# A nanobody against MlaB, swap by swap

The starting design is a 126-residue nanobody that sits against a largely helical face of MlaB, an anti-anti-sigma factor from a Shewanella phospholipid uptake system. All structures and binding outcomes here are computed predictions, with none measured in a lab.

Target: MVEFVQQGNICHLKGRLSQDQVIALWPQRQSLLSQDTQILSLSELEYSDSAGVAFLLALVRQHATPLQLCSASAQLKKLIDLYDLQSFFSEEAN

Starting design: QVQLVESGGGLVQPGGSLRLSCAASGFTSPGRLLLLLGWFRQAPGQGLEAVAAIILLDGGAYYADSVKGRFTISRDNSKNTLYLQMNSLRAEDTAVYYCAASFVSTSGYGSGEDYWGQGTLVTVSS

Here is the predicted structure of the unmutated complex.
């Protein structure tokens, strides 16, 4: 289960971003972040798979302004590299 | 333009089967990445619920817990068609089923491009 915790311009993702959560949240993904969000903190994201990467990509690219990912795990960075998606994320994700 | 047209809905008895089809067109467009093809449903008086999806990064099929083992999503690229095979249908599966496609821009921000069909009604009733 994944939680979104907004604190000012930072949204913290907590828990697990797995396939079940990704497809359940997909229809409302555009409403999960405030328009003022500038940072998506992943320090408390315990797990993500390829579906989770797709979800993060959708959040970043559909956001009105650039969205910086912070504290992505080594595993998550490797998945982003595996799919050659670095150019779609902010400077932090590269 | 991206267009999605569902078909295959109807009335079926509990325990029966149906196969939904979604004819897709207009998917080839520069500057966009197709990220998800999926089936969503809305029962009377309920919100939209995800049923099954293909995530195009790995091509994997993903299912809601309520349909795992009973429903199968598949894609025929030669016909540009998405399918949902529904087996062991229950009254709780009664809903309008929508085909959806989600794109992201490869060069900009601020628009997720979601496309939806008009829906096809599935009624599971004895």
């Amino acid at each position: 289960m994944v939680e979104f915790v907004q604190q000012g311009n930072i949204c913290h993702l907590k828990g697990r971003l797995s396939q079940d959560q990704v497809i359940a949240l997909w229809p409302q993904r555009q409403s999960l972040l405030s328009q003022d969000t500038q940072i998506l903190s992943l320090s408390e994201l315990e797990y993500s798979d390829s579906a989770g990467v797709a979800f993060l990509l959708a959040l970043v690219r559909q956001h009105a302004t650039p969205l910086q990912l912070c504290s992505a795990s080594a595993q998550l960075k490797k998945l982003i590299d595996l799919y050659d998606l670095q150019s779609f994320f902010s400077e932090e994700a590269n | 333009q991206v267009q999605l047209v569902e078909s295959g809905g109807g009335l079926v008895q509990p325990g029966g089967s149906l196969r939904l089809s979604c004819a897709a067109s207009g998917f080839t467009s520069p500057g966009r990445l197709l990220l998800l093809l999926g089936w969503f449903r809305q029962a009377p008086g309920q919100g939209l619920e995800a049923v099954a999806a293909i995530i195009l990064l790995d091509g994997g099929a993903y299912y809601a817990d309520s349909v795992k083992g009973r429903f199968t999503i598949s894609r025929d690229n030669s016909k540009n068609t998405l399918y949902l095979q529904m087996n062991s249908l229950r009254a709780e599966d009664t809903a309008v089923y929508y085909c959806a496609a989600s794109f992201v821009s490869t060069s900009g921000y601020g628009s997720g491009e979601d496309y939806w069909g008009q829906g096809t009604l599935v009624t599971v009733s004895s």

Numbering runs sequentially along each chain, without an antibody scheme. In CDR1, binder L35 and L36 rest against target W26. CDR2 reaches target Q19, S50 and Y83, CDR3 runs past target R61, and the framework covers target I23 and P27.

Every swap is made in the binder, starting from the incumbent, the best design so far.

## CDR3 and CDR2 at the edges

Problem: Would T106R with S107R make a stronger or a weaker candidate?

Solution: Stronger, the prediction says, and both swaps carry forward. Binder R106 keeps threonine's contact with target F88 but loses a backbone hydrogen bond to target R61, while binder R107 only grazes the surface. Positive charge may suit nearby target E92, though neither swap can take sole credit.

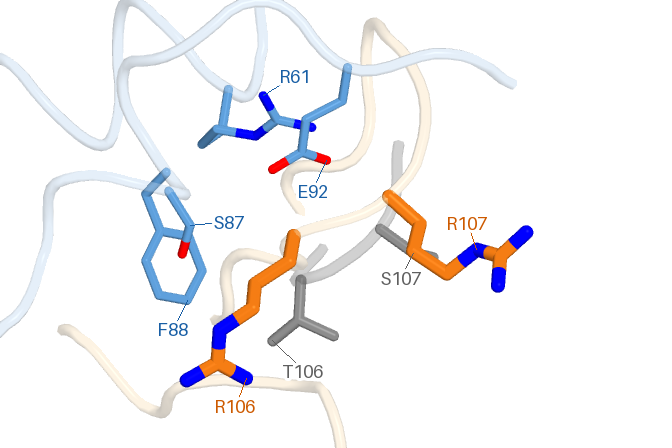
T106R and S107R near target R61, F88 and E92, with old side chains gray, new ones orange and target residues blue. Dashes in these pictures mark polar contacts in a single prediction; a bond that most other predictions lack is treated as absent in the text.

Problem: If we make Y62T, do we lose affinity?

Solution: No, predicted affinity rises, and this becomes the incumbent. Tyrosine touches target Q19 and A51, whereas threonine touches Q19 and I23, and binder D58 regains a hydrogen bond to target S50. The smaller side chain may let CDR2 settle better.

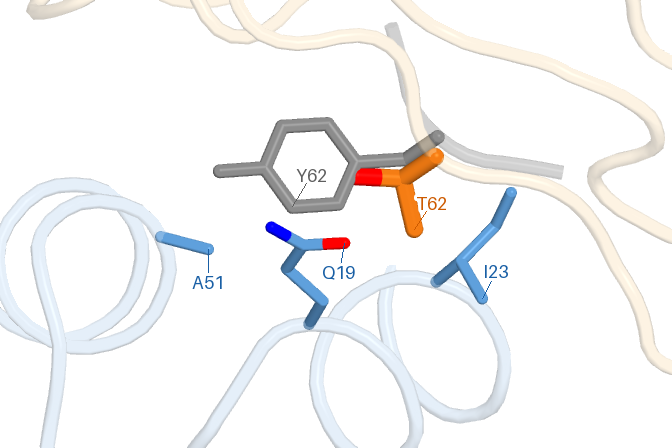
Y62T beside target Q19, I23 and A51.

## Around target W26 and R61

Problem: Does L36W with R107D bind more strongly than the incumbent?

Solution: No, modelled binding weakens sharply. Tryptophan still meets target W26, but aspartate loses arginine's faint touch on target R61, and binder L57 leaves target L85. Either extra bulk or the reversed charge could be responsible.

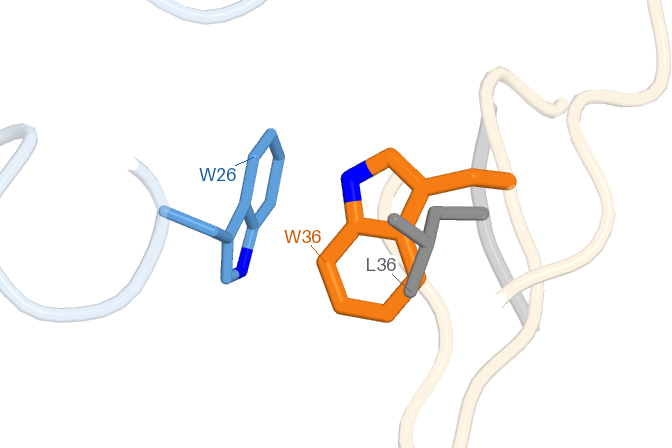
L36W against target W26.

Problem: Does V104L with S105T raise binding?

Solution: It doesn't; predicted binding drops steeply. Leucine keeps valine's contacts with target L57 and R61 but trades F88 for A58, and binder L35 loses target A54. Binder position 105 keeps its backbone bond to target R61. The longer leucine may fit poorly, although it is not tested alone.

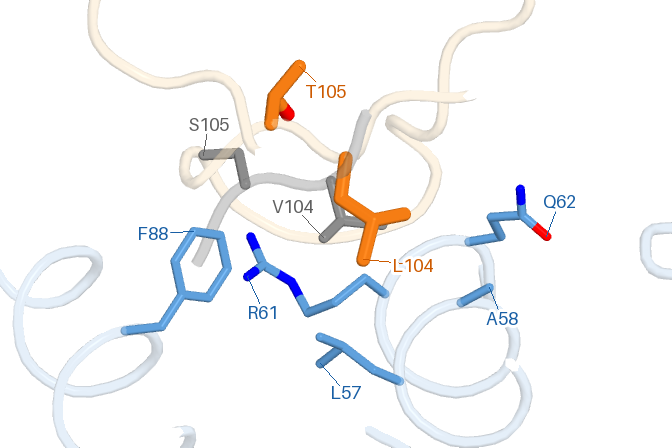
V104L and S105T among target L57, A58, R61 and F88.

Problem: Would Y109F be a stronger or a weaker candidate?

Solution: Neither; it is predicted to be equivalent, so the incumbent stays. Both rings lie against target A64, T65 and P66, and phenylalanine also reaches E91. The tyrosine hydroxyl appears dispensable.

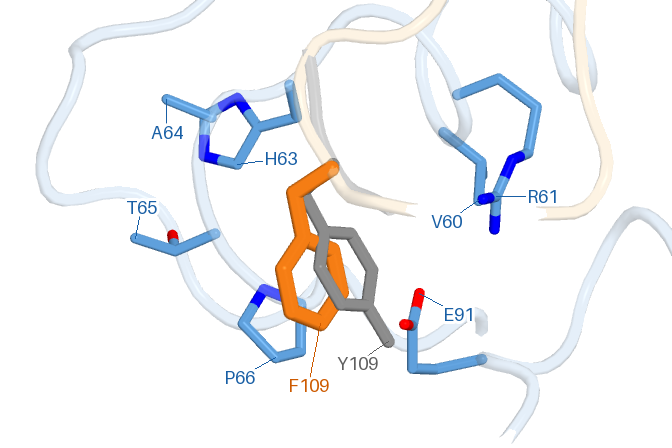
Y109F beside target A64, T65, P66 and E91.

## Target Q19, S50 and beyond

Problem: If we make L56E and A61L, do we lose affinity?

Solution: No, we gain it in the prediction, and both swaps join the incumbent. Binder position 56 has no stable target contact before or after. Where alanine only brushes target Q19, binder L61 makes a backbone hydrogen bond. That suggests a better-placed loop, but either swap might produce it.

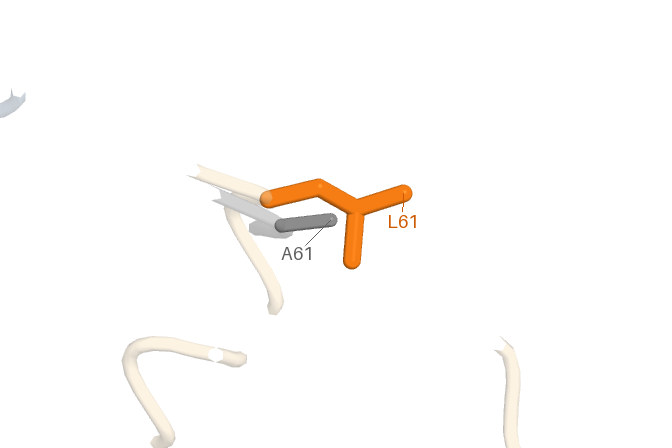
A61L, with no target residue near enough to draw.

Problem: Does G60I bring stronger binding than the incumbent's?

Solution: No; computed binding is about level, and glycine stays. Isoleucine turns a glancing touch on target Q19 into packing, but a greasy side chain may gain little against polar glutamine.

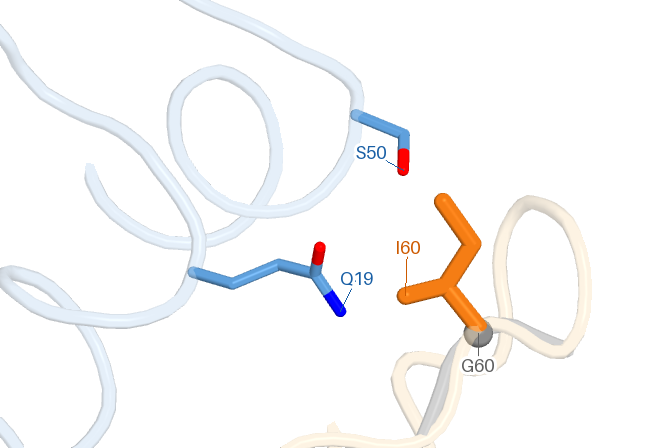
G60I near target Q19 and S50.

Problem: Does L36K with D58T raise binding?

Solution: It doesn't; expected binding is far lower, and no reliable pose emerges. In the incumbent, the leucine lies against target W26, while the aspartate hydrogen-bonds to target S50 and touches Y83. Putting charge into a hydrophobic contact could hurt, as could disturbing that bond.

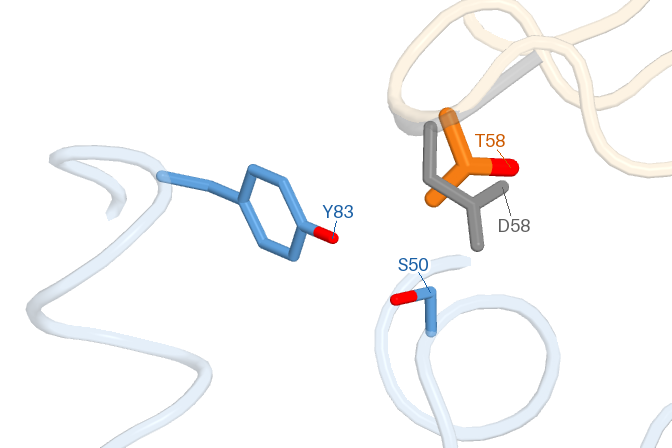
D58T near target S50 and Y83, with the variant laid onto the incumbent's pose.

Problem: Would T62Y with R106L be a stronger or a weaker candidate?

Solution: Much weaker, by prediction. In the incumbent, binder T62 hydrogen-bonds to the backbone of target Q19, and binder R106 by now touches target S87 and forms a salt bridge with E92. These interactions all disappear, although leucine still meets target F88. The result fits the earlier preference for threonine, but both swaps may contribute.

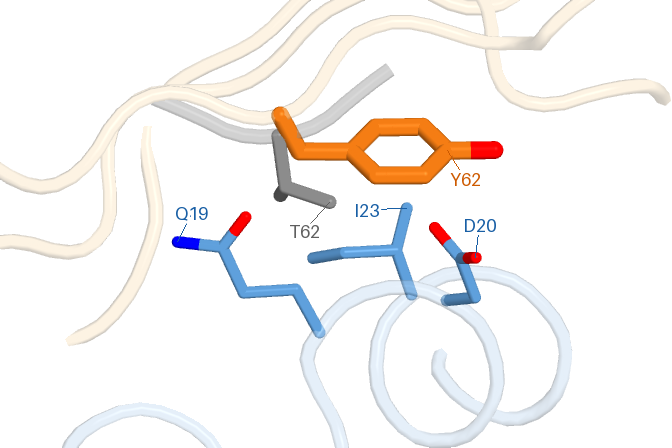
T62Y beside target Q19, D20 and I23.

## The W26 patch and the CDR3 loop

Problem: If we make L35V and L36I, do we lose affinity?

Solution: Yes, predicted affinity falls. Binder L35 spans target W26, A54, L57 and A58, while the shorter valine reaches only A54. Isoleucine still touches target W26, but binder S102 loses its hydrogen bond to that ring. Leucine's reach probably matters here.

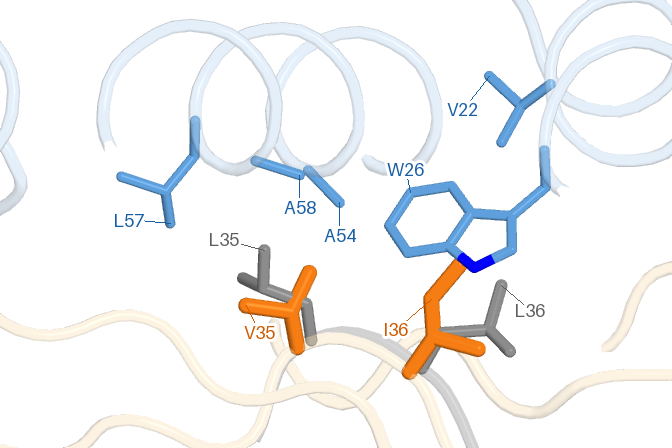
L35V and L36I facing target W26, A54, L57 and A58.

Problem: Does L36V with A53D bind more strongly than the incumbent?

Solution: No, modelled binding is far weaker, and the binder cannot be placed with confidence. Valine shortens a side chain that meets target W26, and aspartate puts charge where alanine grazes hydrophobic target I23. Either is a plausible cause.

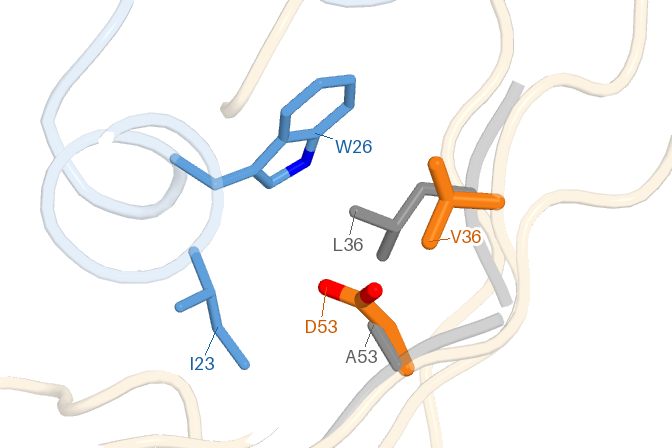
L36V and A53D near target I23 and W26, with the variant laid onto the incumbent's pose.

Problem: Does G110E with S111G raise binding?

Solution: It doesn't; predicted binding is flat, and the incumbent stays. Both positions give up backbone hydrogen bonds to target R61, and binder position 110 also loses one to target H63. A new backbone bond appears between binder L48 and target Q28, but the contacts don't clearly explain the tolerance.

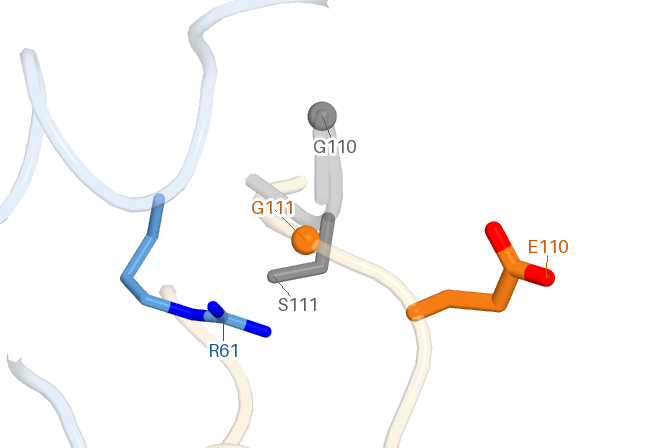
G110E and S111G by target R61, with the old binder laid onto the new pose.

Problem: Would L35F with S102E be a stronger or a weaker candidate?

Solution: Far weaker, the prediction suggests, with no dependable pose. Both original residues touch target W26, and the serine hydrogen-bonds to target W26 and R29. Glutamate might seem a good partner for that arginine, but two larger side chains may crowd the patch.

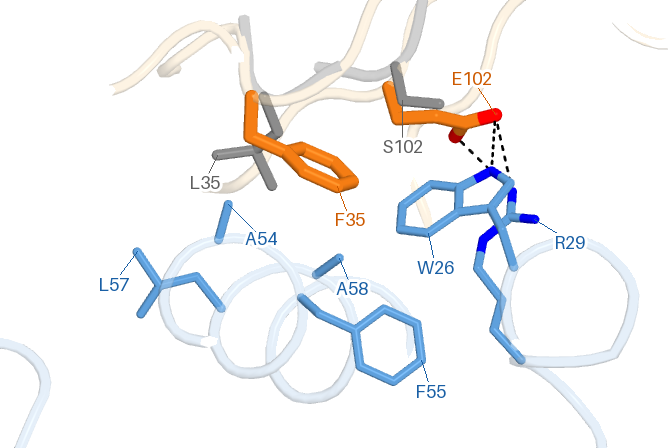
L35F and S102E among target W26, R29, A54, L57 and A58.

Problem: If we make L61A and R106E, do we lose affinity?

Solution: Yes, computed affinity falls. Alanine gives up the backbone bond to target Q19. Glutamate keeps target R61 and F88 but loses S87 and the E92 salt bridge, and may repel that acid. The cost cannot be divided between the swaps.

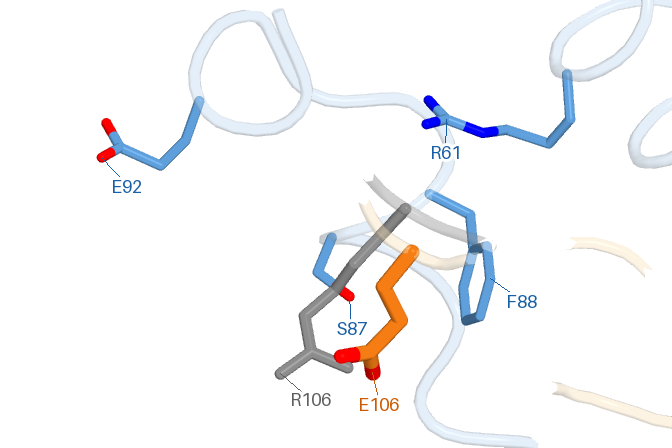
R106E near target R61, S87, F88 and E92.

Problem: Does L36T bring stronger binding than the incumbent's?

Solution: No, predicted binding weakens greatly. Threonine leaves target W26 and only skims A54. Binder L35 also loses its packing against that tryptophan, and binder S102 its hydrogen bond. This lone swap suggests that binder L36 holds the cluster together, which may help explain the earlier losses involving this position.

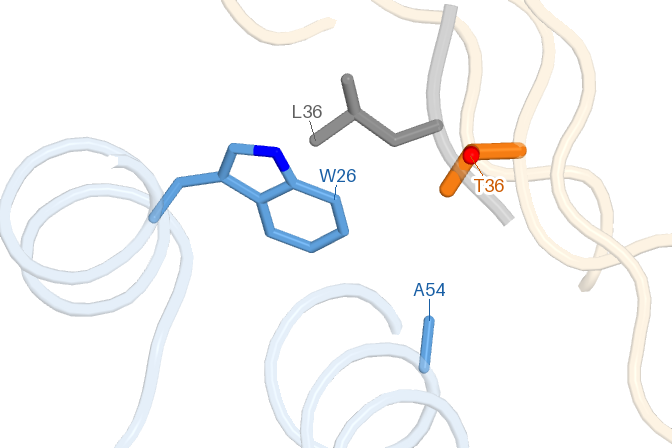
L36T beside target W26 and A54.

## CDR3 along the charged residues

Problem: Does R106E with D114S raise binding?

Solution: It doesn't; expected binding falls a long way, leaving no trustworthy pose. The incumbent has salt bridges from binder R106 to target E92 and from binder D114 to target R29. Removing both pairings may leave CDR3 poorly anchored.

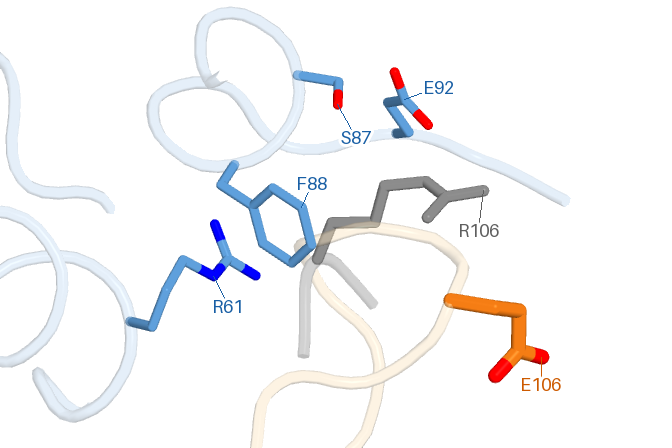
R106E near target F88 and E92, with the variant laid onto the incumbent's pose.

Problem: Would R106K with G110R be a stronger or a weaker candidate?

Solution: Neither; it looks equivalent in the prediction and is not adopted. Lysine keeps target S87 and F88 without the E92 salt bridge or R61 backbone bond. Binder R110 retains glycine's backbone bonds and adds contact with target A64. Positive charge at binder position 106 may matter more than the bridge itself, unless the second swap compensates.

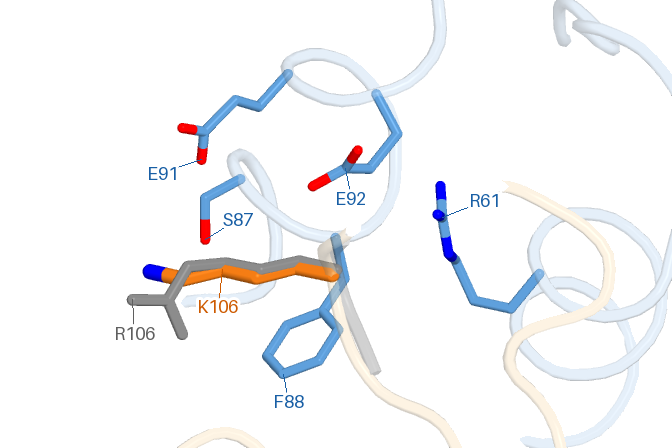
R106K near target S87, F88 and E92.

Problem: If we make S111T, do we lose affinity?

Solution: No, predicted affinity is kept, but without a gain the incumbent stays. Both residues bond to target R61 backbone to backbone, so an extra methyl group probably changes little.

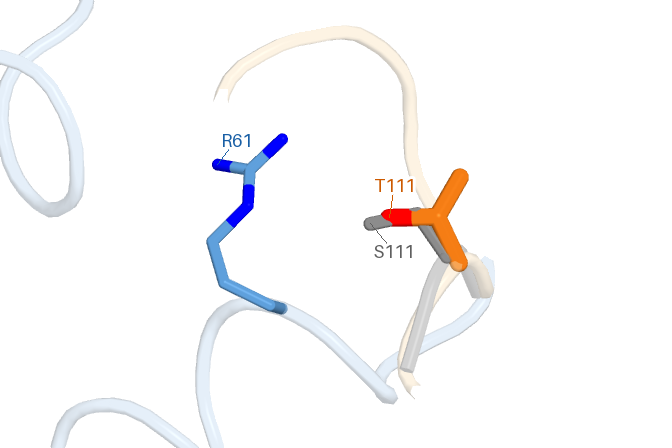
S111T beside target R61.

## What MlaB wants from a binder

The best design carries L56E, A61L, Y62T, T106R and S107R. It is predicted to bind far better than the start, with a confidently modelled interface.

Final design: QVQLVESGGGLVQPGGSLRLSCAASGFTSPGRLLLLLGWFRQAPGQGLEAVAAIIELDGGLTYADSVKGRFTISRDNSKNTLYLQMNSLRAEDTAVYYCAASFVSRRGYGSGEDYWGQGTLVTVSS

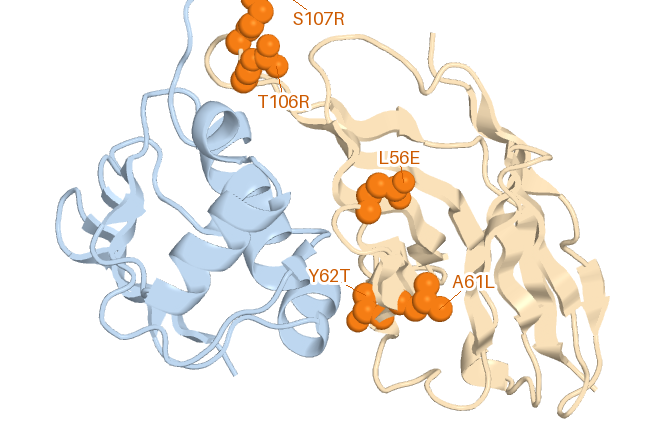
The final complex, with the target pale blue, the binder pale orange and the changed side chains as orange spheres.

The predictions favor leucines at binder positions 35 and 36 against target W26, supported by a small hydrogen-bonding serine at 102 and a compact valine at 104. Every design that changes these fares worse, though only position 36 is tested alone.

In CDR2, they favor threonine over tyrosine at binder position 62, E56 and L61 as a pair, and keeping D58 beside target S50. In CDR3, they favor a positive side chain at 106 near target F88 and E92, and keeping the acidic binder D114 opposite target R29, both inferred from paired swaps. Binder positions 60 and 109 to 111 accept the swaps tried without benefit.

The predictions argue against resized or more polar side chains in the hydrophobic cluster around target W26, and against stripping CDR3 of the charges that complement the target.